# Fitting an antibody Fv to the strands of a tail-completion protein

A tryptophan is the only aromatic residue in this site on the tail-completion protein. The rest is a mixture of aliphatic, polar and charged side chains, mostly on strands, with a short serine-glutamate-serine loop.

The target sequence is: MSYINALKEISEYVGANWTATPVVYVNAPQPSIPSTGQYAGCYIRIYGAPTTTEVELSESKRRLEQGLMTLDIHVPDDRAYLLADELTRLALPLFNNLAYNGVKAWATEVNNNAGYFDDGSHVTRISIDYICDYDLV

The starting Fv sequence is: VH: QVQLQQSGAELVRPGTSVKVSCKASGYSFERYFTQWIKQRPGQGLEWIGVIFALFDALDYNANFKGKATLTADKSSSIVYMQLSSLTSDDSAVYFCARGEIEGKYAMDYWGQGTTLTVSS VL: DVVMTQTPLSLPVSLGDQASISCSSSQSLLDSDGNTYLHWYLQKPGQSPKLLIYKVSNRFSGVPDRFSGSGSGTYFTLKISRVEAEDLGVYFCSQGLELPVTFGGGTKLEIK

The predicted pose of the binder on its target:
């Protein structure tokens, strides 16, 4: 199996399968966030930890990578306890033993007390572990 | 609760083979390394090899290639180590141990050990 | 293979003493990811080894804060601020940077 950029693959999966709100990616133009509708003012952010851990198993000629990523659910403060829990319930199934393009991922923690972002939105944080493997050349 | 339960003590004759088991419970067994370690009396710890069942990935210490064979049964969460062509030098306590990739072979939980005696 | 050297081989103490164990490696244990893969284990009499410290200074779950690890590159130290009876046994350092995993020869912490 060729080299895998696990953060890219997971982000593509989320972008293809998440329709409730906009998705904000690191290093991408900020999308328009609707001011009307069921989830007005809501969005998610998805990003990885700064480092990953890689190991090499020479006998089987495999390279294994483990990393962390985060999905933050942002809800306007005045709507937080109605919508944060609902959006969390919509997001968690994406990470129920995800297997996508050589990446295995699963949610490990939901922190609904992750505080507030600079824009005043309430943050619920989903922590996600992932593991992938690929052949040594 | 994380637990690794090893098979019981073995008394065997030289030239035979033995298969030691390590049953995992309380965690998603296939997402962790399982490593094997040898300890002879009065001697330190010697690493035998590792298996990562999720991807059927493994590696061995060169000193144990041809001596040890690691396999896993994912459905029962058991790792096996077979030792072949036994000699008295193989008499030792053998441990299995768990670890995450993130810790790079740190061994966070250990089995209770299996005593192997190869009698002449 | 990376050679791990521990000193001392035996460390007699009185309960309540401070204790210090040294470990050195034949090459740097610093990885390109910025982590140093040096670990410490305690094996009490008749038991399996147990993880104490991973990646130089991180205490494993349930390990008392009287245990601390330090060091960098090729030289590392485990310290016990006040030795208790439950701390007696053999201490091993280990490197996980390169396979095969290798261990120090052990340090027996015992009563004077």
């Amino acid at each position: 199996m060729s080299y895998i950029n696990a953060l890219k693959e997971i982000s593509e999966y989320v972008g293809a399968n998440w329709t409730a709100t906009p998705v904000v990616y690191v290093n991408a133009p900020q999308p328009s966030i609707p001011s009307t509708g069921q989830y007005a003012g809501c969005y998610i952010r998805i990003y990885g930890a700064p480092t990953t851990t890689e190991v090499e198993l020479s006998e089987s000629k495999r390279r294994l990578e483990q990393g962390l990523m985060t999905l933050d659910i942002h809800v306007p403060d005045d709507r937080a306890y109605l919508l944060a829990d609902e959006l969390t319930r919509l997001a968690l199934p994406l990470f129920n033993n995800l297997a996508y393009n050589g990446v295995k991922a699963w949610a490990t923690e939901v922190n609904n007390n992750a505080g507030y972002f600079d824009d005043g939105s309430h943050v619920t944080r989903i922590s996600i572990d992932y593991i992938c493997d690929y052949d040594l050349v | 609760q994380v637990q690794l339960q090893q098979s019981g003590a073995e008394l065997v004759r030289p030239g035979t083979s033995v298969k030691v088991s390590c049953k995992a419970s309380g965690y998603s067994f296939e997402r962790y390394f399982t490593q094997w370690i040898k300890q002879r009396p009065g001697q330190g710890l010697e690493w035998i090899g590792v298996i990562f069942a999720l991807f059927d990935a493994l590696d061995y210490n060169a000193n144990f290639k041809g001596k040890a064979t690691l396999t896993a049964d994912k459905s029962s969460s058991i790792v096996y180590m077979q030792l072949s062509s036994l000699t008295s030098d193989d008499s030792a306590v053998y441990f299995c141990a768990r670890g995450e990739i993130e810790g790079k072979y740190a061994m966070d939980y250990w089995g209770q050990g299996t005593t192997l005696t190869v009698s002449s | 293979d990376v050679v791990m050297t521990q000193t001392p081989l035996s460390l007699p103490v009185s309960l309540g003493d401070q204790a210090s164990i040294s470990c050195s490696s034949s090459q740097s244990l610093l990885d390109s990811d910025g982590n140093t893969y040096l670990h410490w284990y305690l094996q009490k009499p008749g038991q399996s080894p147990k993880l104490l410290i991973y990646k130089v200074s991180n205490r494993f779950s349930g390990v008392p804060d009287r245990f601390s690890g330090s060091g960098s590159g090729t030289y590392f130290t485990l310290k016990i601020s006040r030795v208790e009876a439950e701390d007696l046994g053999v201490y091993f350092c280990s490197q996980g940077l390169e396979l095969p995993v290798t261990f120090g020869g052990g340090t027996k912490l015992e009563i004077k």

Numbering runs sequentially along each chain and follows no antibody scheme. Every structure and every judgment about binding here is predicted, and none is measured.

At the start, the heavy chain makes nearly the whole interface. Heavy-chain F33, F52, I101 and Y105 cover a hydrophobic patch formed by target V55, L57, L64 and I131, while the end of CDR-H2 runs beside the target's S58 to S60 loop. Each variant is built on the incumbent, the best design so far, and compared with it.

## Heavy-chain I101A

Swapping I101 in CDR-H3 for alanine makes predicted binding far weaker. The isoleucine lies against target T53, V55, L64, Q66 and I131, and its backbone hydrogen-bonds to Q66. With alanine, the model cannot place the Fv reliably. A methyl group is probably too small to cover this much surface.

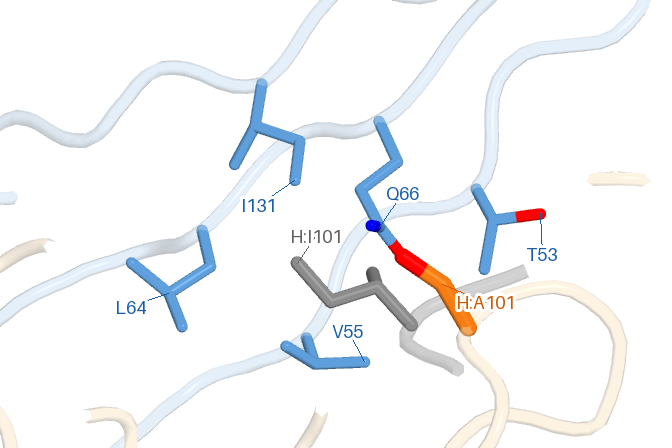
Heavy-chain I101A, with the old side chain in gray, the new one in orange, and target T53, V55, L64, Q66 and I131 in blue. Here and below, any dashes link polar atoms that lie close in one sampled model; the description keeps to bonds found in a majority of the models.

## Heavy-chain D59N and Y105W

With D59N in CDR-H2 and Y105W in CDR-H3, the Fv is much less likely to bind, by the model. Heavy-chain D59 hydrogen-bonds to the backbone of target S58 and E59, and heavy-chain Y105 rests on target V55 and L57. The variant has no dependable structure to compare. The amide may be a poorer acceptor, or the indole too bulky, but the two effects cannot be separated.

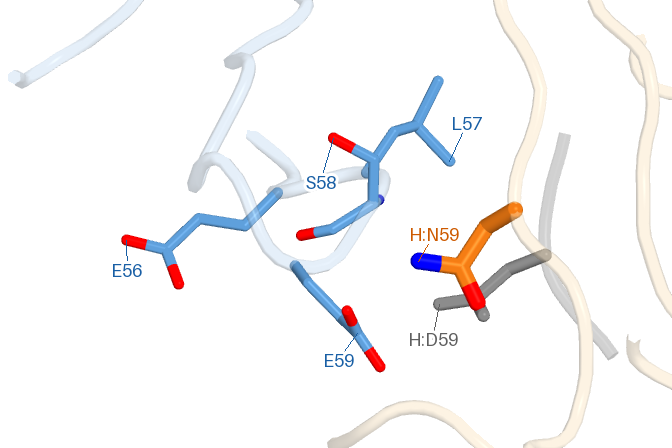
Heavy-chain D59N beside target E56, L57, S58 and E59.

## Heavy-chain D59W and Y105L

Placing D59W and Y105L at the same positions also weakens predicted binding greatly, and no convincing complex emerges. Tryptophan cannot reproduce the aspartate's hydrogen bonds to the target loop, and leucine has less reach than tyrosine toward target V55 and L57. Either swap could be responsible.

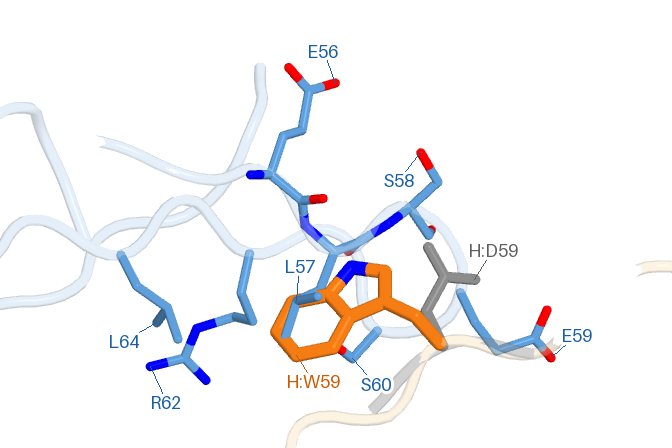
Heavy-chain D59W, laid onto the incumbent's pose, near target E56 to S60, R62 and L64.

## Heavy-chain F55Y and I101Q

The model finds the combination of F55Y in CDR-H2 and I101Q in CDR-H3 far less likely to bind. In the incumbent, heavy-chain F55 nestles among target K104, I131, C132 and D133. Both swaps put polar groups where hydrocarbon meets the target, and burying such groups without partners is costly. That may be the trouble, although the variant's placement is too uncertain to check. The starting design remains the incumbent.

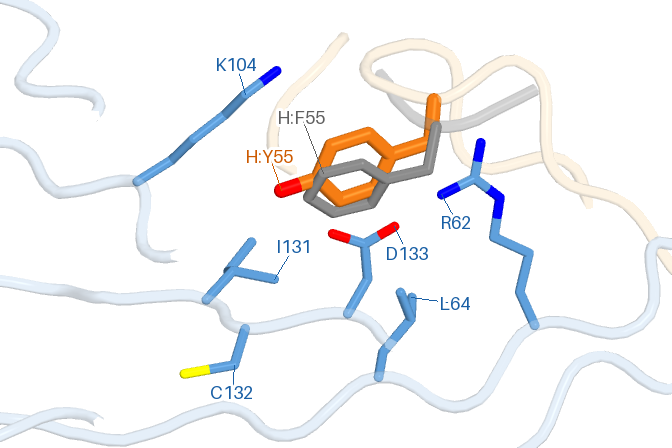
Heavy-chain F55Y among target R62, L64, K104, I131, C132 and D133.

## Heavy-chain L58Y

Predicted binding is stronger with L58Y in CDR-H2. The leucine contacts target E59 and uses its backbone to hydrogen-bond with target S60. Tyrosine keeps all of this and also lies against S60. Nearby, heavy-chain A57 gains contact with target L64, while heavy-chain D59 loses its packing against target S58. The broad ring plausibly supports the existing backbone pairing. L58Y is carried forward.

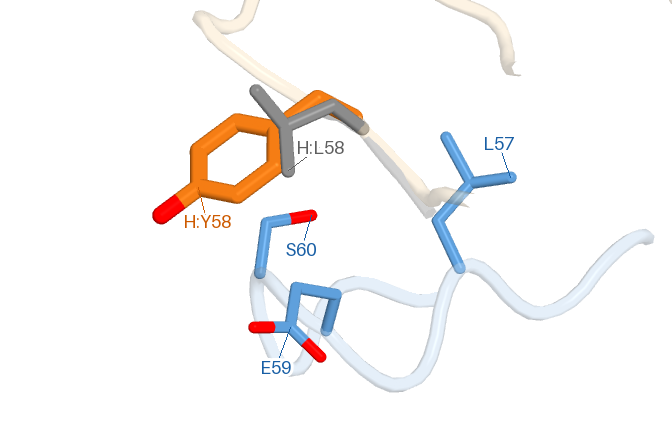
Heavy-chain L58Y alongside target L57, E59 and S60.

## Heavy-chain D59S

On its own, D59S leaves the Fv much less likely to bind, by the model. The aspartate sits close to target E59, so removing its charge might seem helpful. However, it also contacts target L57 and E59 and bonds to the loop backbone, whereas serine only grazes the loop. Heavy-chain A57 loses target L64, and a new hydrogen bond from heavy-chain Y105 to the backbone of target E56 does not compensate. The aspartate's grip appears to outweigh any repulsion.

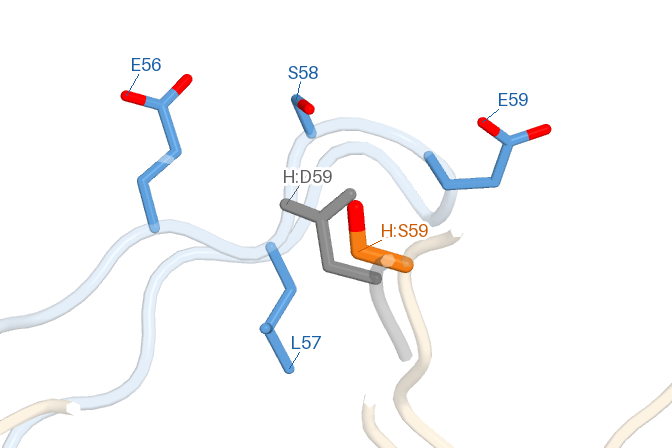
Heavy-chain D59S next to target E56, L57, S58 and E59.

## Light-chain Y37R

Y37R, in CDR-L1, leaves predicted binding about the same. Tyrosine and arginine both sit at the very limit of contact with target T53, which probably explains why so large a chemical change matters so little. Heavy-chain I101 loses its contact with T53 at no evident cost. The incumbent keeps its tyrosine.

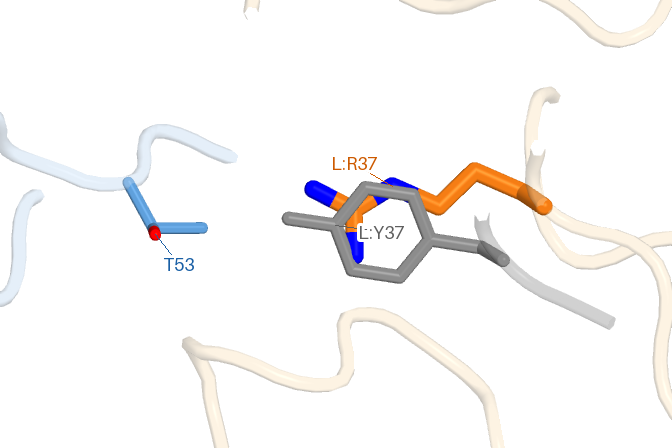
Light-chain Y37R with target T53.

## Heavy-chain D56T

Predicted binding becomes far weaker with D56T in CDR-H2. The aspartate only brushes target S60, yet the threonine variant has no well-defined binding mode. The contacts do not explain this. One possibility is that aspartate supports a turn in CDR-H2 that a β-branched residue would distort.

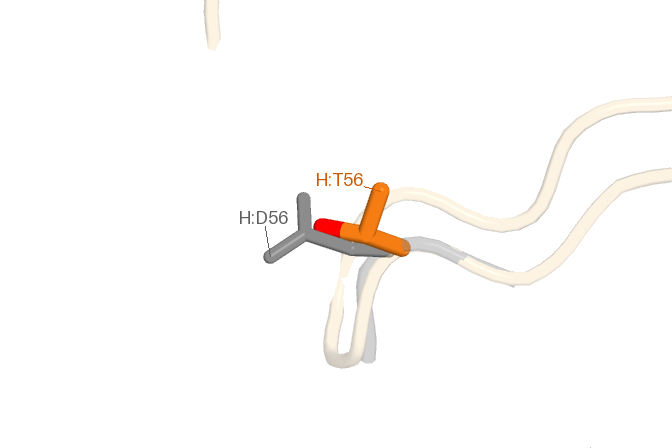
Heavy-chain D56T, laid onto the incumbent's pose, with no target residue close enough to draw.

## Heavy-chain F33D

The F33D variant, altered in CDR-H1, is far less likely to bind, by the model. The phenylalanine covers target V55, L57 and L64, and with aspartate the Fv finds no reliable position. The swap removes a large nonpolar surface and offers a charge to aliphatic residues, and both probably count against it.

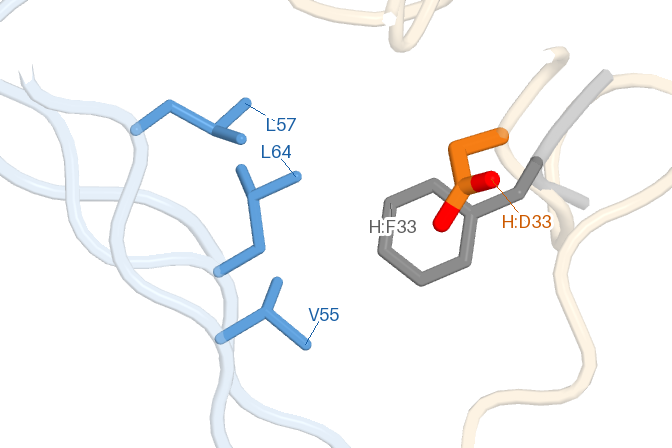
Heavy-chain F33D facing target V55, L57 and L64.

## Heavy-chain Y58Q

Y58Q gives weaker predicted binding. The tyrosine's packing against target E59 and S60 disappears, along with the backbone hydrogen bonds to S60, and glutamine merely skims target L57. Heavy-chain F55 and D59 gain hydrogen bonds, but heavy-chain F55 loses target L64 and heavy-chain A57 loses target R62 and L64. Since both leucine and tyrosine support the backbone pairing, it seems to depend on a side chain with substantial nonpolar surface.

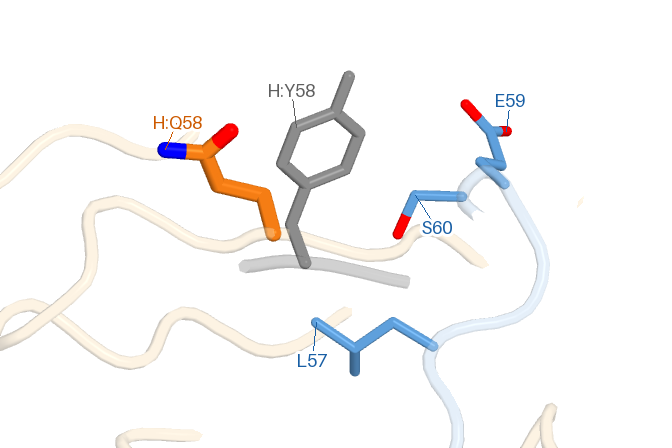
Heavy-chain Y58Q near target L57, E59 and S60.

## Heavy-chain A57D

By the model, A57D in CDR-H2 makes the Fv more likely to bind. Aspartate keeps the alanine's contacts with target R62 and L64, adds a salt bridge to R62 and reaches target D133. Attraction to the arginine presumably offsets the like charge on D133. Elsewhere, heavy-chain D59 gains a hydrogen bond to target S58 and heavy-chain K65 settles against target E59, while heavy-chain I101 and Y105 lose target V55 and L57, respectively. A57D joins L58Y in the incumbent.

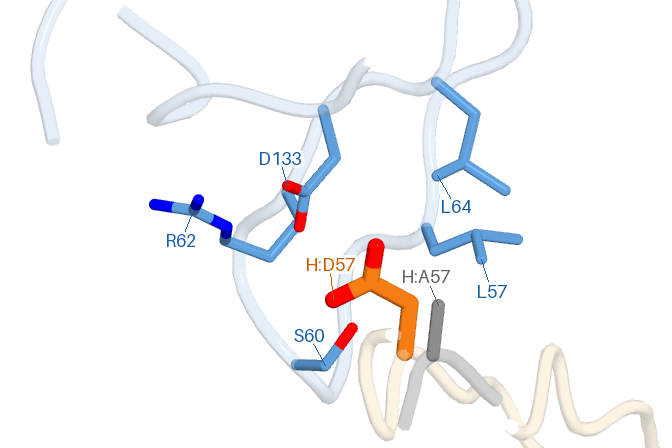
Heavy-chain A57D among target L57, S60, R62, L64 and D133.

## Heavy-chain R31Q and D57I

Together, R31Q in CDR-H1 and D57I in CDR-H2 make predicted binding much weaker. Glutamine stays on target W106 and reaches I131, but lacks the arginine's hydrogen bond to target N97. Isoleucine contacts target L57 and L64 and gives up the salt bridge to R62. Its neighbour, heavy-chain Y58, loses target E59 and the backbone bonds to target S60. The loss of these polar anchors is a likely cause, though neither swap can be blamed alone.

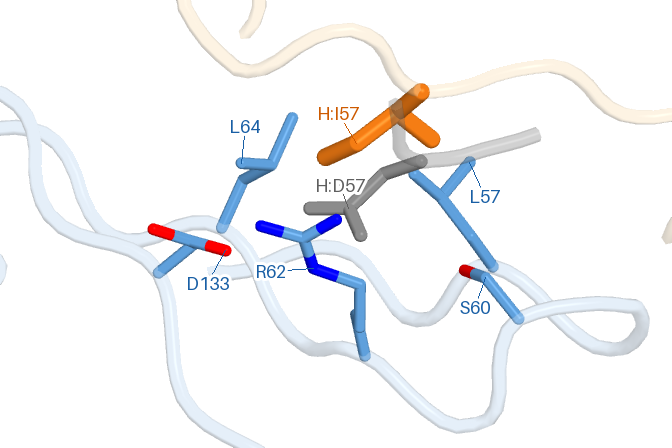
Heavy-chain D57I with target L57, S60, R62, L64 and D133.

## Heavy-chain F52L and E102H

Pairing F52L in CDR-H2 with E102H in CDR-H3 strengthens predicted binding. Leucine retains target L64 but lets go of target I131, which heavy-chain L54 now touches. Histidine keeps the backbone hydrogen bond to target Q66 and adds packing against it. Heavy-chain F55 and I101 both lose target L64. The gain could come from the extra Q66 contact, from shedding a negative charge near an acidic target, or from repacking around the smaller leucine. Both swaps are carried forward.

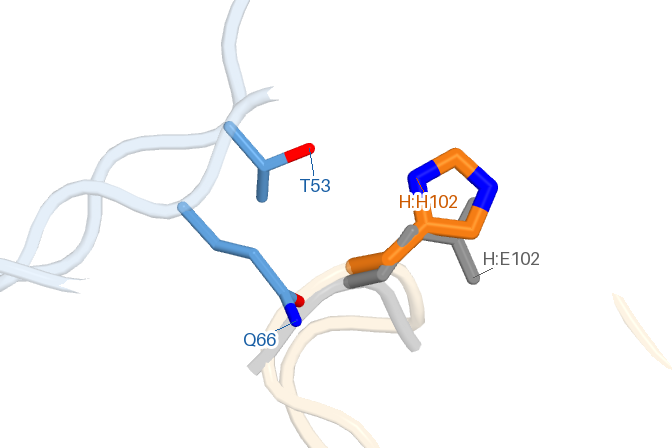
Heavy-chain E102H beside target T53 and Q66.

## Heavy-chain I101F

With I101F, the Fv is less likely to bind, by the model. In this incumbent the isoleucine contacts target Q66 and I131. Phenylalanine adds target T53 and L64, but heavy-chain H102 loses its backbone hydrogen bond to Q66. The ring may win its extra contacts by displacing CDR-H3. Taken with the alanine variant, this suggests that the position suits a medium-sized hydrophobic residue.

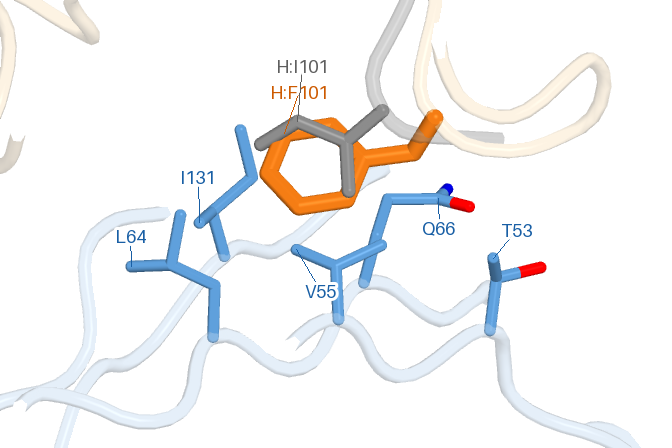
Heavy-chain I101F among target T53, V55, L64, Q66 and I131.

## Heavy-chain Y105F

Predicted binding is essentially unchanged by Y105F. Both rings rest on target V55. Phenylalanine also reaches target L57, and heavy-chain F55 regains target L64, without a clear benefit. The hydroxyl seems dispensable, but the incumbent stays as it is.

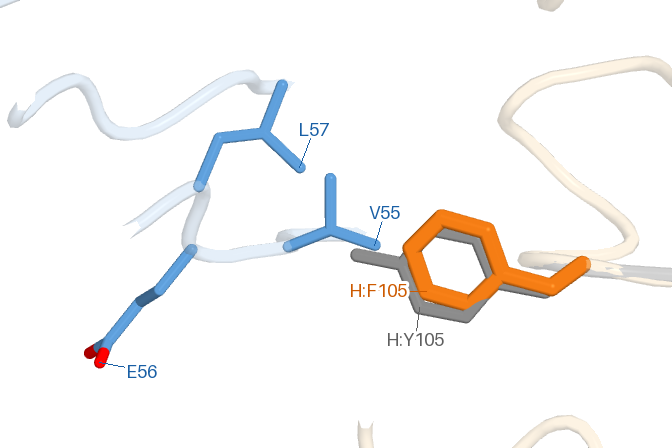
Heavy-chain Y105F next to target V55, E56 and L57.

## Heavy-chain F33V

F33V makes predicted binding far weaker. The incumbent's phenylalanine spans target V55 and L64, and the valine variant yields no trustworthy complex. Valine is nonpolar and still fares badly, as aspartate does, so the size and shape of the ring probably matter as well as its hydrophobicity.

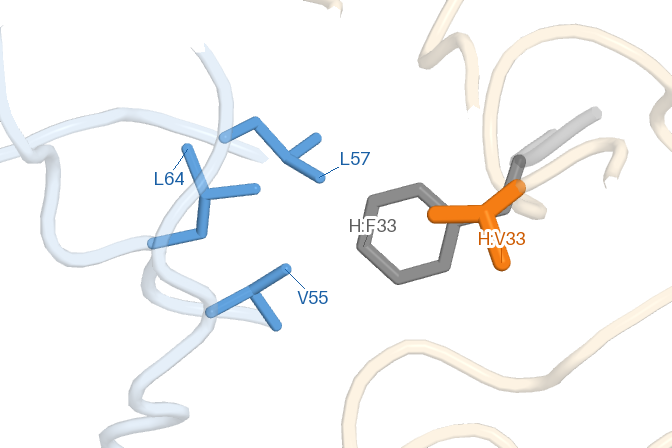
Heavy-chain F33V facing target V55, L57 and L64.

## The design with heavy-chain F52L, A57D, L58Y and E102H

The best design carries these four swaps and an unchanged light chain. By the model, it is far more likely to bind than the starting Fv, although confidence in its interface is only moderate.

Its sequence is: VH: QVQLQQSGAELVRPGTSVKVSCKASGYSFERYFTQWIKQRPGQGLEWIGVILALFDDYDYNANFKGKATLTADKSSSIVYMQLSSLTSDDSAVYFCARGEIHGKYAMDYWGQGTTLTVSS VL: DVVMTQTPLSLPVSLGDQASISCSSSQSLLDSDGNTYLHWYLQKPGQSPKLLIYKVSNRFSGVPDRFSGSGSGTYFTLKISRVEAEDLGVYFCSQGLELPVTFGGGTKLEIK

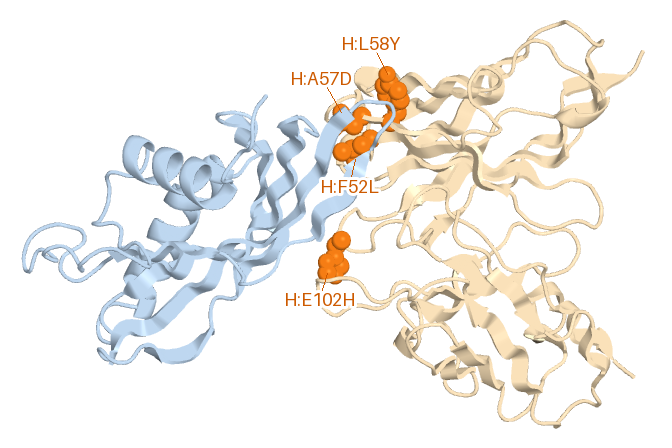
The whole final complex, with the target in pale blue, the Fv in pale orange, and the side chains that differ from the start as orange spheres.

## What this target wants from a binder

On the target's hydrophobic patch, the predictions favor nonpolar side chains of particular sizes. Heavy-chain position 33 does best with phenylalanine over target V55 and L64, and position 101 with isoleucine against target Q66 and I131. Either tyrosine or phenylalanine serves at heavy-chain 105. Heavy-chain L52 and H102 are favored as a pair. Heavy-chain R31, on target W106, and heavy-chain F55, beside target I131, remain in the interface, but neither is tested alone.

Along the target's S58 to R62 stretch, the predictions favor aspartate, tyrosine and aspartate at heavy-chain 57 to 59. The first aspartate lies against target R62, although the salt bridge it initially makes is absent from the final model. The tyrosine covers target E59 and S60 while its backbone pairs with S60, and the second aspartate holds the loop backbone. Heavy-chain K65 supplies a countercharge for target E59.

The predictions argue against shrinking heavy-chain F33 or making it acidic, against alanine or phenylalanine at heavy-chain 101, and against swaps that cost hydrogen bonds to the target loop or Q66, even when contacts appear elsewhere. They also favor keeping heavy-chain D56 and D59, though one hardly meets the target and the other sits beside a like charge.